# Designing a minibinder for a Nocardia plasmid protein

The target is the plasmid replication, integration and excision activator from Nocardia.

Target sequence: MALKDVWFRPEFGEAFPMGLLLMGAVEPMTEFSRDRNAPKRQKVDLDDDGNGTGKRLWKGTVMDPSGMGAKNASFDVTFVADVAPVPSADALSPNVYPVVLEGLQIKPRVVGNGEFKSIGWYIRATGIVGDTSGAKQAPADVPSSRPARDGKAAA

Starting binder: SDKYADIFRFIENYPNATIEQLRIAIEVLEEYIKDENLSPLYRIAFKEFIKLIREELKRKEAEQ

The predicted pose of the binder on its target:
């Protein structure tokens, strides 16, 4: 009843004082279907009663550096956004990007079956700070797929 | 972890708790928060639990 319905909205630095590292790219969350012929559908942020934003759901795998060396250092973040969030910072190493989450929400969940329960966390965000992707992103920020020599060769 | 499982179990149904149980839960949570090694997510959750429990305690005390 009470705990299941509460999302906490802390500041990012309070929740993750060492920051977070995005491992790889943010991927769409797809609905499970037993019918292999059904088109894969991306989950959206709507419950059965129509509550929610209606925005697409994405998944990113992140690592909290404060847990480095422990086997539980990485976990998933669900992004609620119209387009897949993209990190803005330079990679720390291949496919590892420092990120700051926008619109952070956390909710504890009880994990386990039967006699033993432990605590996990749902982590949600609306984006990544500094991300300029989507409809507003200008072509000048993306290298042309056409080499300069193809259309306008100069001596 | 298992260390905190009992307080999370209590919080699942805290509106059904007695006034005495709510007061005890606040004391337990306040003691847990004193641990300098408490992870940030647990610290955030316990502070929020105290807020929720205090609001419920006010409601129940007003009904007496």
């Amino acid at each position: 009843m009470a705990l299941k319905d509460v999302w906490f909205r802390p500041e990012f630095g309070e929740a993750f004082p060492m920051g977070l590292l995005l491992m790889g790219a943010v991927e769409p969350m797809t609905e499970f279907s037993r019918d292999r012929n059904a088109p894969k559908r991306q989950k959206v942020d709507l419950d059965d009663d129509g509550n929610g934003t209606g925005k697409r759901l994405w998944k990113g795998t992140v690592m909290d550096p404060s847990g480095m060396g422990a086997k539980n250092a990485s976990f998933d973040v669900t992004f609620v956004a119209d387009v897949a969030p993209v990190p803005s910072a330079d990679a720390l190493s291949p496919n590892v990007y420092p990120v700051v989450l926008e619109g952070l929400q956390i909710k504890p969940r009880v994990v386990g079956n039967g006699e033993f329960k432990s605590i996990g966390w749902y982590i949600r965000a609306t984006g990544i700070v500094g991300d300029t992707s989507g409809a507003k992103q200008a072509p000048a920020d993306v290298p042309s797929s056409r080499p300069a020599r193809d259309g306008k060769a100069a001596a | 972890s298992d260390k905190y499982a009992d307080i999370f179990r209590f919080i699942e149904n805290y509106p059904n708790a007695t006034i005495e149980q709510l007061r005890i839960a606040i004391e337990v949570l306040e003691e847990y928060i004193k641990d300098e090694n408490l992870s940030p997510l647990y610290r955030i959750a316990f502070k929020e639990f105290i807020k929720l429990i205090r609001e419920e305690l006010k409601r129940k005390e007003a009904e007496q």

Every structure and outcome here reflects a computed prediction of the interface, not a laboratory measurement.

## The interface helices

Q: What happens when the binder has valine in place of Ala5 and tyrosine in place of Phe8 on helix 1, plus leucine in place of Tyr42 on helix 3?

A: The predicted effect is positive, and this variant becomes the incumbent, the design on which further mutations are made. Ala5 only grazes target Lys117, whereas Val5 rests against target Val110, Lys117, Ser118 and Ile119. Tyr8 keeps target Pro108 and Ile119 while trading Trp121 for Leu3 and Val110, and Leu42 adds target Ile119 to Trp121. Binder Glu12 gains a backbone hydrogen bond with target Leu3. Broader hydrophobic coverage probably helps, though no mutation can be credited alone.

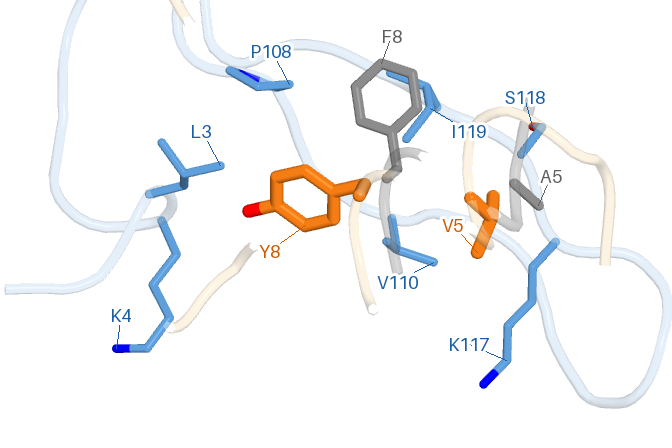
Tyrosine in place of Phe8 and valine in place of Ala5, with old side chains gray, new ones orange, and target residues including Leu3, Val110 and Ile119 blue. Dashes in these pictures mark polar contacts in a single prediction; the text follows the consensus of the predictions, so the two can differ.

Q: How does the binder fare with lysine in place of Tyr8, leucine in place of Tyr14 and tyrosine in place of Glu48?

A: This variant is predicted to weaken binding, so the incumbent stays. On helix 1, Lys8 loses target Pro108 and Ile119, and Leu14 loses target Leu3. On helix 3, Tyr48 adds target Val6 to Phe8. A charged lysine may be a poor substitute for a ring on this nonpolar surface.

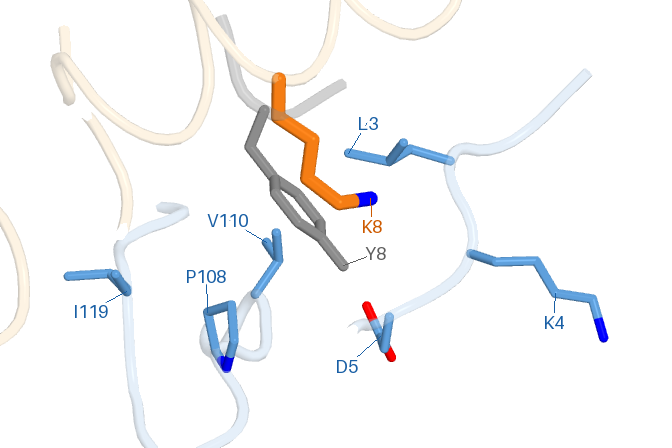
Lysine in place of Tyr8, with target Leu3, Pro108, Val110 and Ile119.

Q: What about aspartate in place of Glu31 on helix 2 and methionine in place of Leu52 on helix 3?

A: The predicted effect is neutral, and neither is kept. Position 31 makes no lasting contact either way. Met52 turns glancing contacts with target Leu3, Val6 and Phe8 into closer packing, without evident benefit.

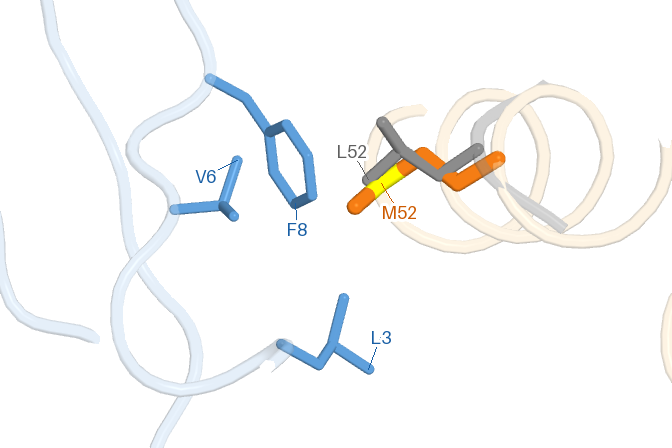
Methionine in place of Leu52, with target Leu3, Val6 and Phe8.

Q: What follows from tryptophan in place of Val5 and glutamate in place of Tyr8?

A: The predicted effect is strongly negative, and the incumbent stands. Trp5 gives up valine's packing and merely brushes target Lys117. Glu8 hydrogen-bonds to the backbone of target Ile119 but loses Leu3 and Pro108. Tryptophan may be too bulky here, and glutamate too polar.

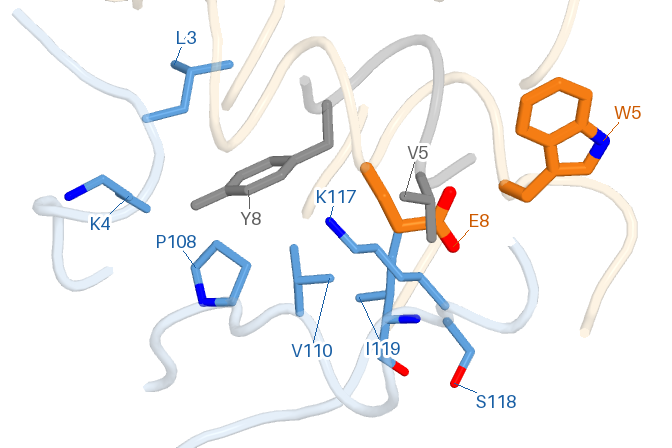
Glutamate in place of Tyr8 and tryptophan in place of Val5, with target Leu3, Pro108, Lys117 and Ile119.

Q: Suppose the binder takes tyrosine in place of Arg9, valine in place of Pro40 and isoleucine in place of Leu41?

A: Together they are predicted to weaken binding greatly, and are dropped. In the incumbent, Arg9 on helix 1 meets target Val110, while on helix 3 Pro40 meets target Pro17 and Leu41 lies against target Ala15, Phe16, Ile106 and Trp121. The variant cannot be placed reliably on the target, so its contacts offer no explanation.

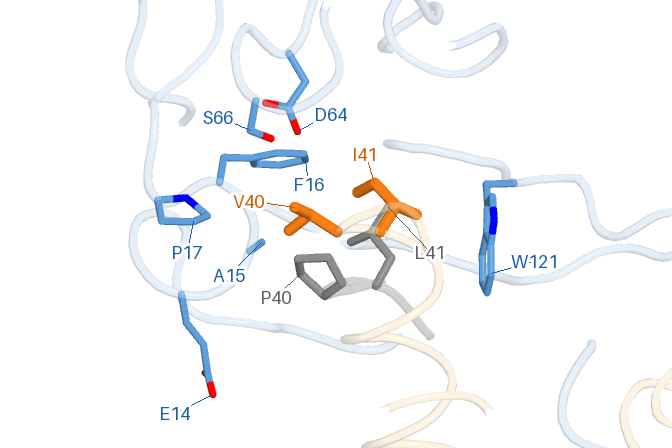
Isoleucine in place of Leu41 and valine in place of Pro40, with target Ala15, Phe16, Pro17 and Trp121.

Q: What comes of lysine in place of Pro15 on helix 1 and tyrosine in place of Leu42?

A: The predicted effect is strongly negative, and neither is adopted. Pro15 skims target Met1 and Leu42 contacts target Ile119 and Trp121, but the variant's binding position is uncertain. Tyr42 does reach the target in the starting design, so its return may not be the whole cause.

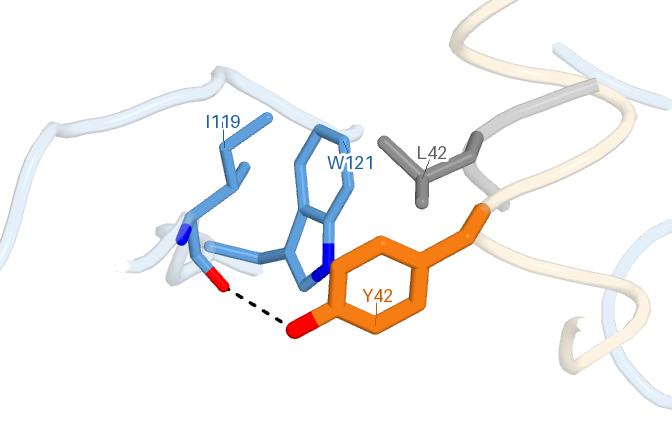
Tyrosine in place of Leu42, with target Ile119 and Trp121.

Q: And methionine in place of Val5, with aspartate in place of Pro40?

A: This pair is predicted to weaken binding sharply and is discarded. Met5 retains valine's partners except target Ile119, Asp40 still meets target Pro17, and binder Arg9 loses target Val110. These modest shifts do not readily explain so large a decline.

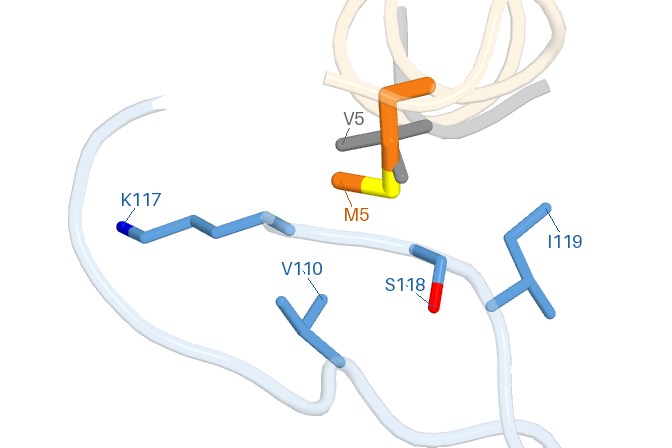
Methionine in place of Val5, with target Val110, Lys117, Ser118 and Ile119.

## The N-terminal loop and helix 3

Q: What is the effect of methionine in place of Asp2, glycine in place of Ile24 and valine in place of Ala45?

A: Predicted binding is about unchanged, so the incumbent remains. In the loop, Met2 settles against target Lys117, which Asp2 only brushes. Position 24 on helix 2 has no steady partner in the target. On helix 3, Val45 meets target Phe8 and Trp121 as alanine does, suggesting room for either small side chain.

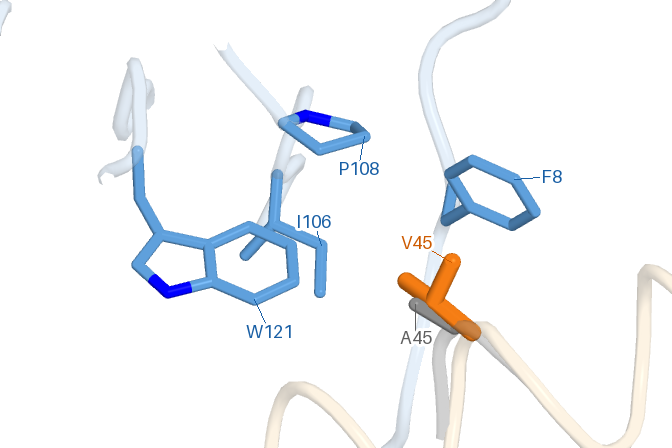
Valine in place of Ala45, with target Phe8, Ile106, Pro108 and Trp121.

Q: How about leucine in place of Asp2 and arginine in place of Leu42?

A: A large negative effect is predicted, and both are dropped. Leu2 loses aspartate's faint contacts. Arg42 exchanges packing against target Ile119 and Trp121 for hydrogen bonds to Ser118 and the Ile119 backbone, while binder Val5 loses most of its packing. Polar bonds apparently cannot replace this hydrophobic fit.

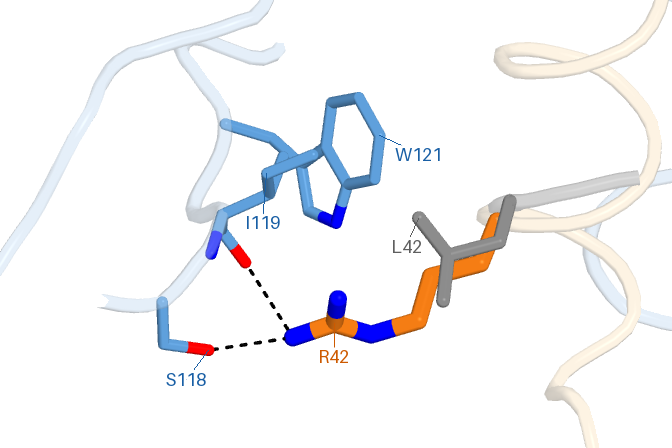
Arginine in place of Leu42, with target Ser118, Ile119 and Trp121.

## Around the target's N-terminus

Q: What happens with arginine in place of Tyr14 and alanine in place of Glu55?

A: This variant is predicted to strengthen binding and becomes the incumbent. Where Tyr14 leans on target Leu3, Arg14 hydrogen-bonds to the backbone of target Met1. Binder Tyr8 gains target Arg109, and binder Glu12 swaps its backbone bond with target Leu3 for packing. Arginine's long reach may suit this chain end, although Ala55, with no stable target contact, could contribute by stabilizing helix 3 or removing a negative charge.

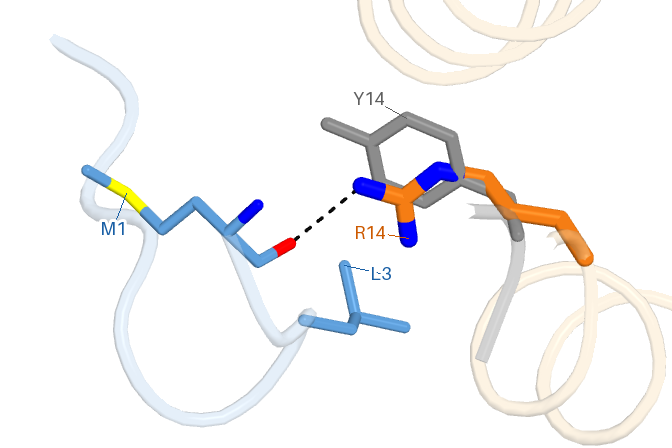
Arginine in place of Tyr14, with target Met1 and Leu3.

Q: What do aspartate in place of Glu12 and alanine in place of Ser39 do?

A: Their predicted effect is neutral, and neither is carried forward. Asp12 on helix 1 keeps contact with target Leu3 and hydrogen-bonds to its backbone, while loop position 39 remains without a target partner. Losses between binder Val5 and target Ile119, and binder Pro40 and target Ala15, may offset the gain.

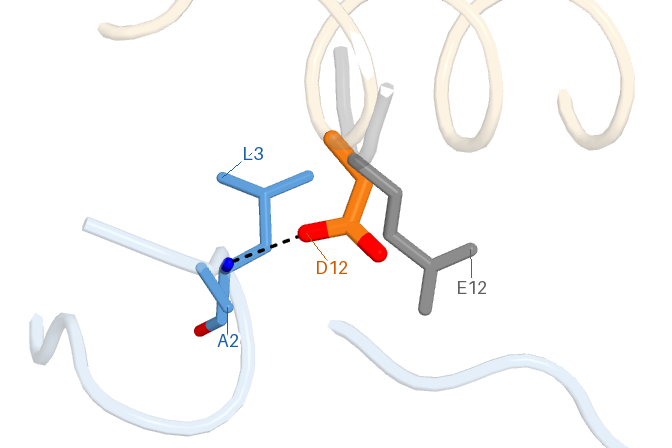
Aspartate in place of Glu12, with target Ala2 and Leu3.

Q: What if the binder has serine in place of Asp2, phenylalanine in place of Arg14 and alanine in place of Phe49?

A: The combination is predicted to weaken binding greatly, leaving the incumbent as it is. Ser2 remains marginal, and Phe14 replaces the hydrogen bond to target Met1 with packing. On helix 3, Phe49 spans target Leu3, Phe8 and Pro108, but Ala49 scarcely reaches Leu3. Removing that ring plausibly leaves a hydrophobic gap, though the mutation is not tested alone.

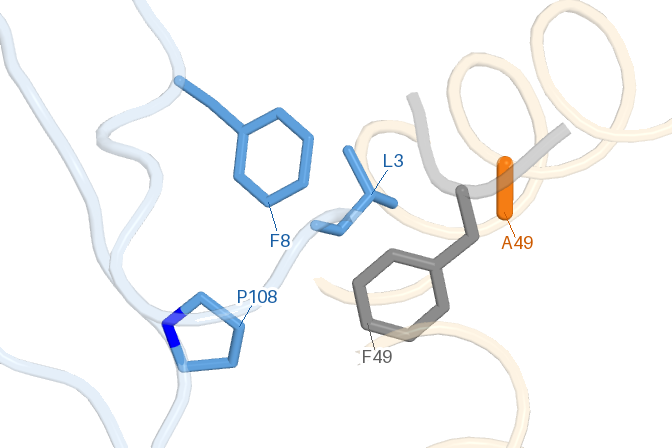
Alanine in place of Phe49, with target Leu3, Phe8 and Pro108.

Q: How does glutamine in place of Arg14, with isoleucine in place of Leu52, compare?

A: The predicted effect is negative, so the incumbent holds. Gln14 loses the bond to target Met1, perhaps because it is shorter. Binder Tyr8 loses target Leu3 and Arg109 while gaining a hydrogen bond to the Pro108 backbone. Ile52 engages target Met1 and Leu3 more than leucine does, apparently without compensating.

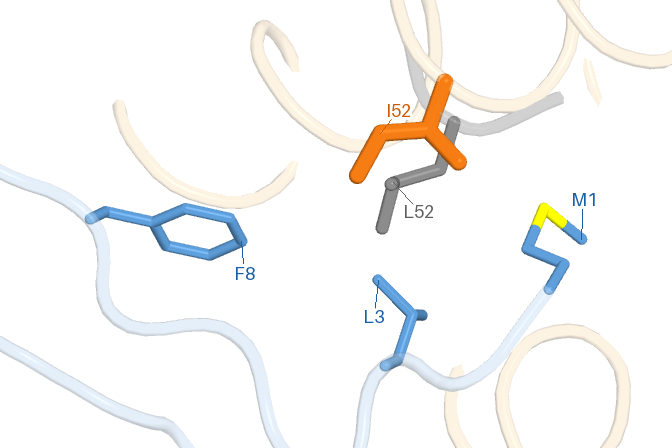
Isoleucine in place of Leu52, with target Met1, Leu3 and Phe8.

## Along the target from Lys117 to Trp121

Q: What results from asparagine in place of Ser1, methionine in place of Asp2 and leucine in place of Ile33?

A: Little change in binding is predicted, and none is retained. Unlike serine, Asn1 forms a backbone hydrogen bond with target Lys117, and Met2 packs more closely there. Position 33 on helix 2 stays unengaged, while binder Val5 loses target Ile119. Extra contact between loops seems to offer little.

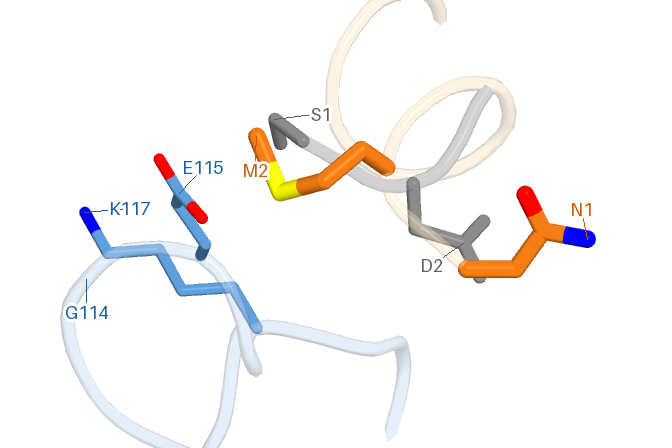
Methionine in place of Asp2 and asparagine in place of Ser1, with target Gly114, Glu115 and Lys117.

Q: What about phenylalanine in place of Tyr4, alanine in place of Leu42 and methionine in place of Phe49?

A: The predicted effect is strongly negative, and the variant is set aside. On helix 1, Phe4 contacts target Ile119 and Trp121, where tyrosine only grazes Ile119. However, Ala42 loses target Ile119 and hardly reaches Trp121, while Met49 loses target Phe8 and just skims Leu3 and Pro108. Thinner packing along helix 3 is a likely cause.

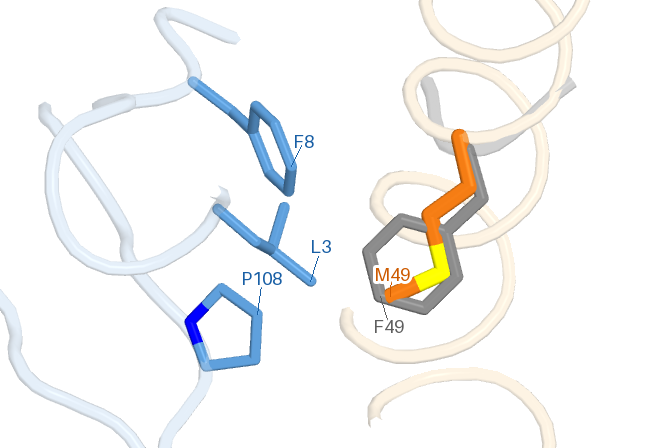
Methionine in place of Phe49, with target Leu3, Phe8 and Pro108.

Q: How does the binder respond to serine in place of Leu42 and leucine in place of Ile53?

A: These mutations are predicted to weaken binding and are not kept. Small, polar Ser42 loses target Ile119 and most of its contact with Trp121. Position 53 on helix 3 has no lasting target contact in either form, which points to Ser42 as the likelier cause.

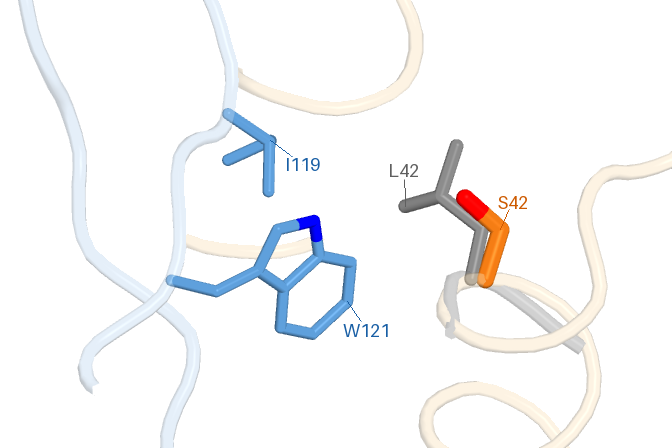
Serine in place of Leu42, with target Ile119 and Trp121.

## The whole interface

The best design carries Val5, Tyr8, Arg14, Leu42 and Ala55. Its interface is modelled with confidence, and the predicted effect relative to the start is strongly positive.

Final binder: SDKYVDIYRFIENRPNATIEQLRIAIEVLEEYIKDENLSPLLRIAFKEFIKLIRAELKRKEAEQ

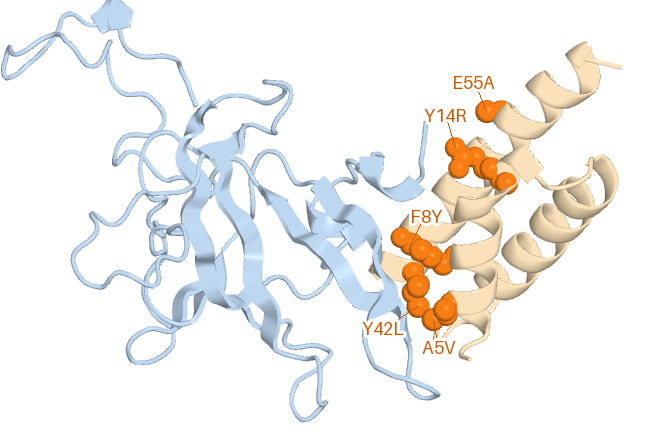
The final complex, with the target pale blue, the binder pale orange and side chains that differ from the start as orange spheres.

The predictions favor a largely hydrophobic face spread over two binder helices. On helix 1, they favor compact Val5 and aromatic Tyr8 against target Val110 and Ile119, with Arg14 reaching the backbone of target Met1. On helix 3, they favor Leu42 against target Ile119 and Trp121, and the Phe49 ring across target Leu3, Phe8 and Pro108. Binder Pro40 and Leu41 appear worth preserving, as does a small nonpolar residue at 45.

Because the mutations come in groups, these preferences are inferences. The predictions discourage long or bulky side chains at binder position 5, charge at 8, tiny, polar or aromatic replacements at 42, and loss of the ring at 49. Added contacts at positions 1, 2 and 52 bring no predicted gain, and new hydrogen bonds do not appear to repay the loss of central hydrophobic packing.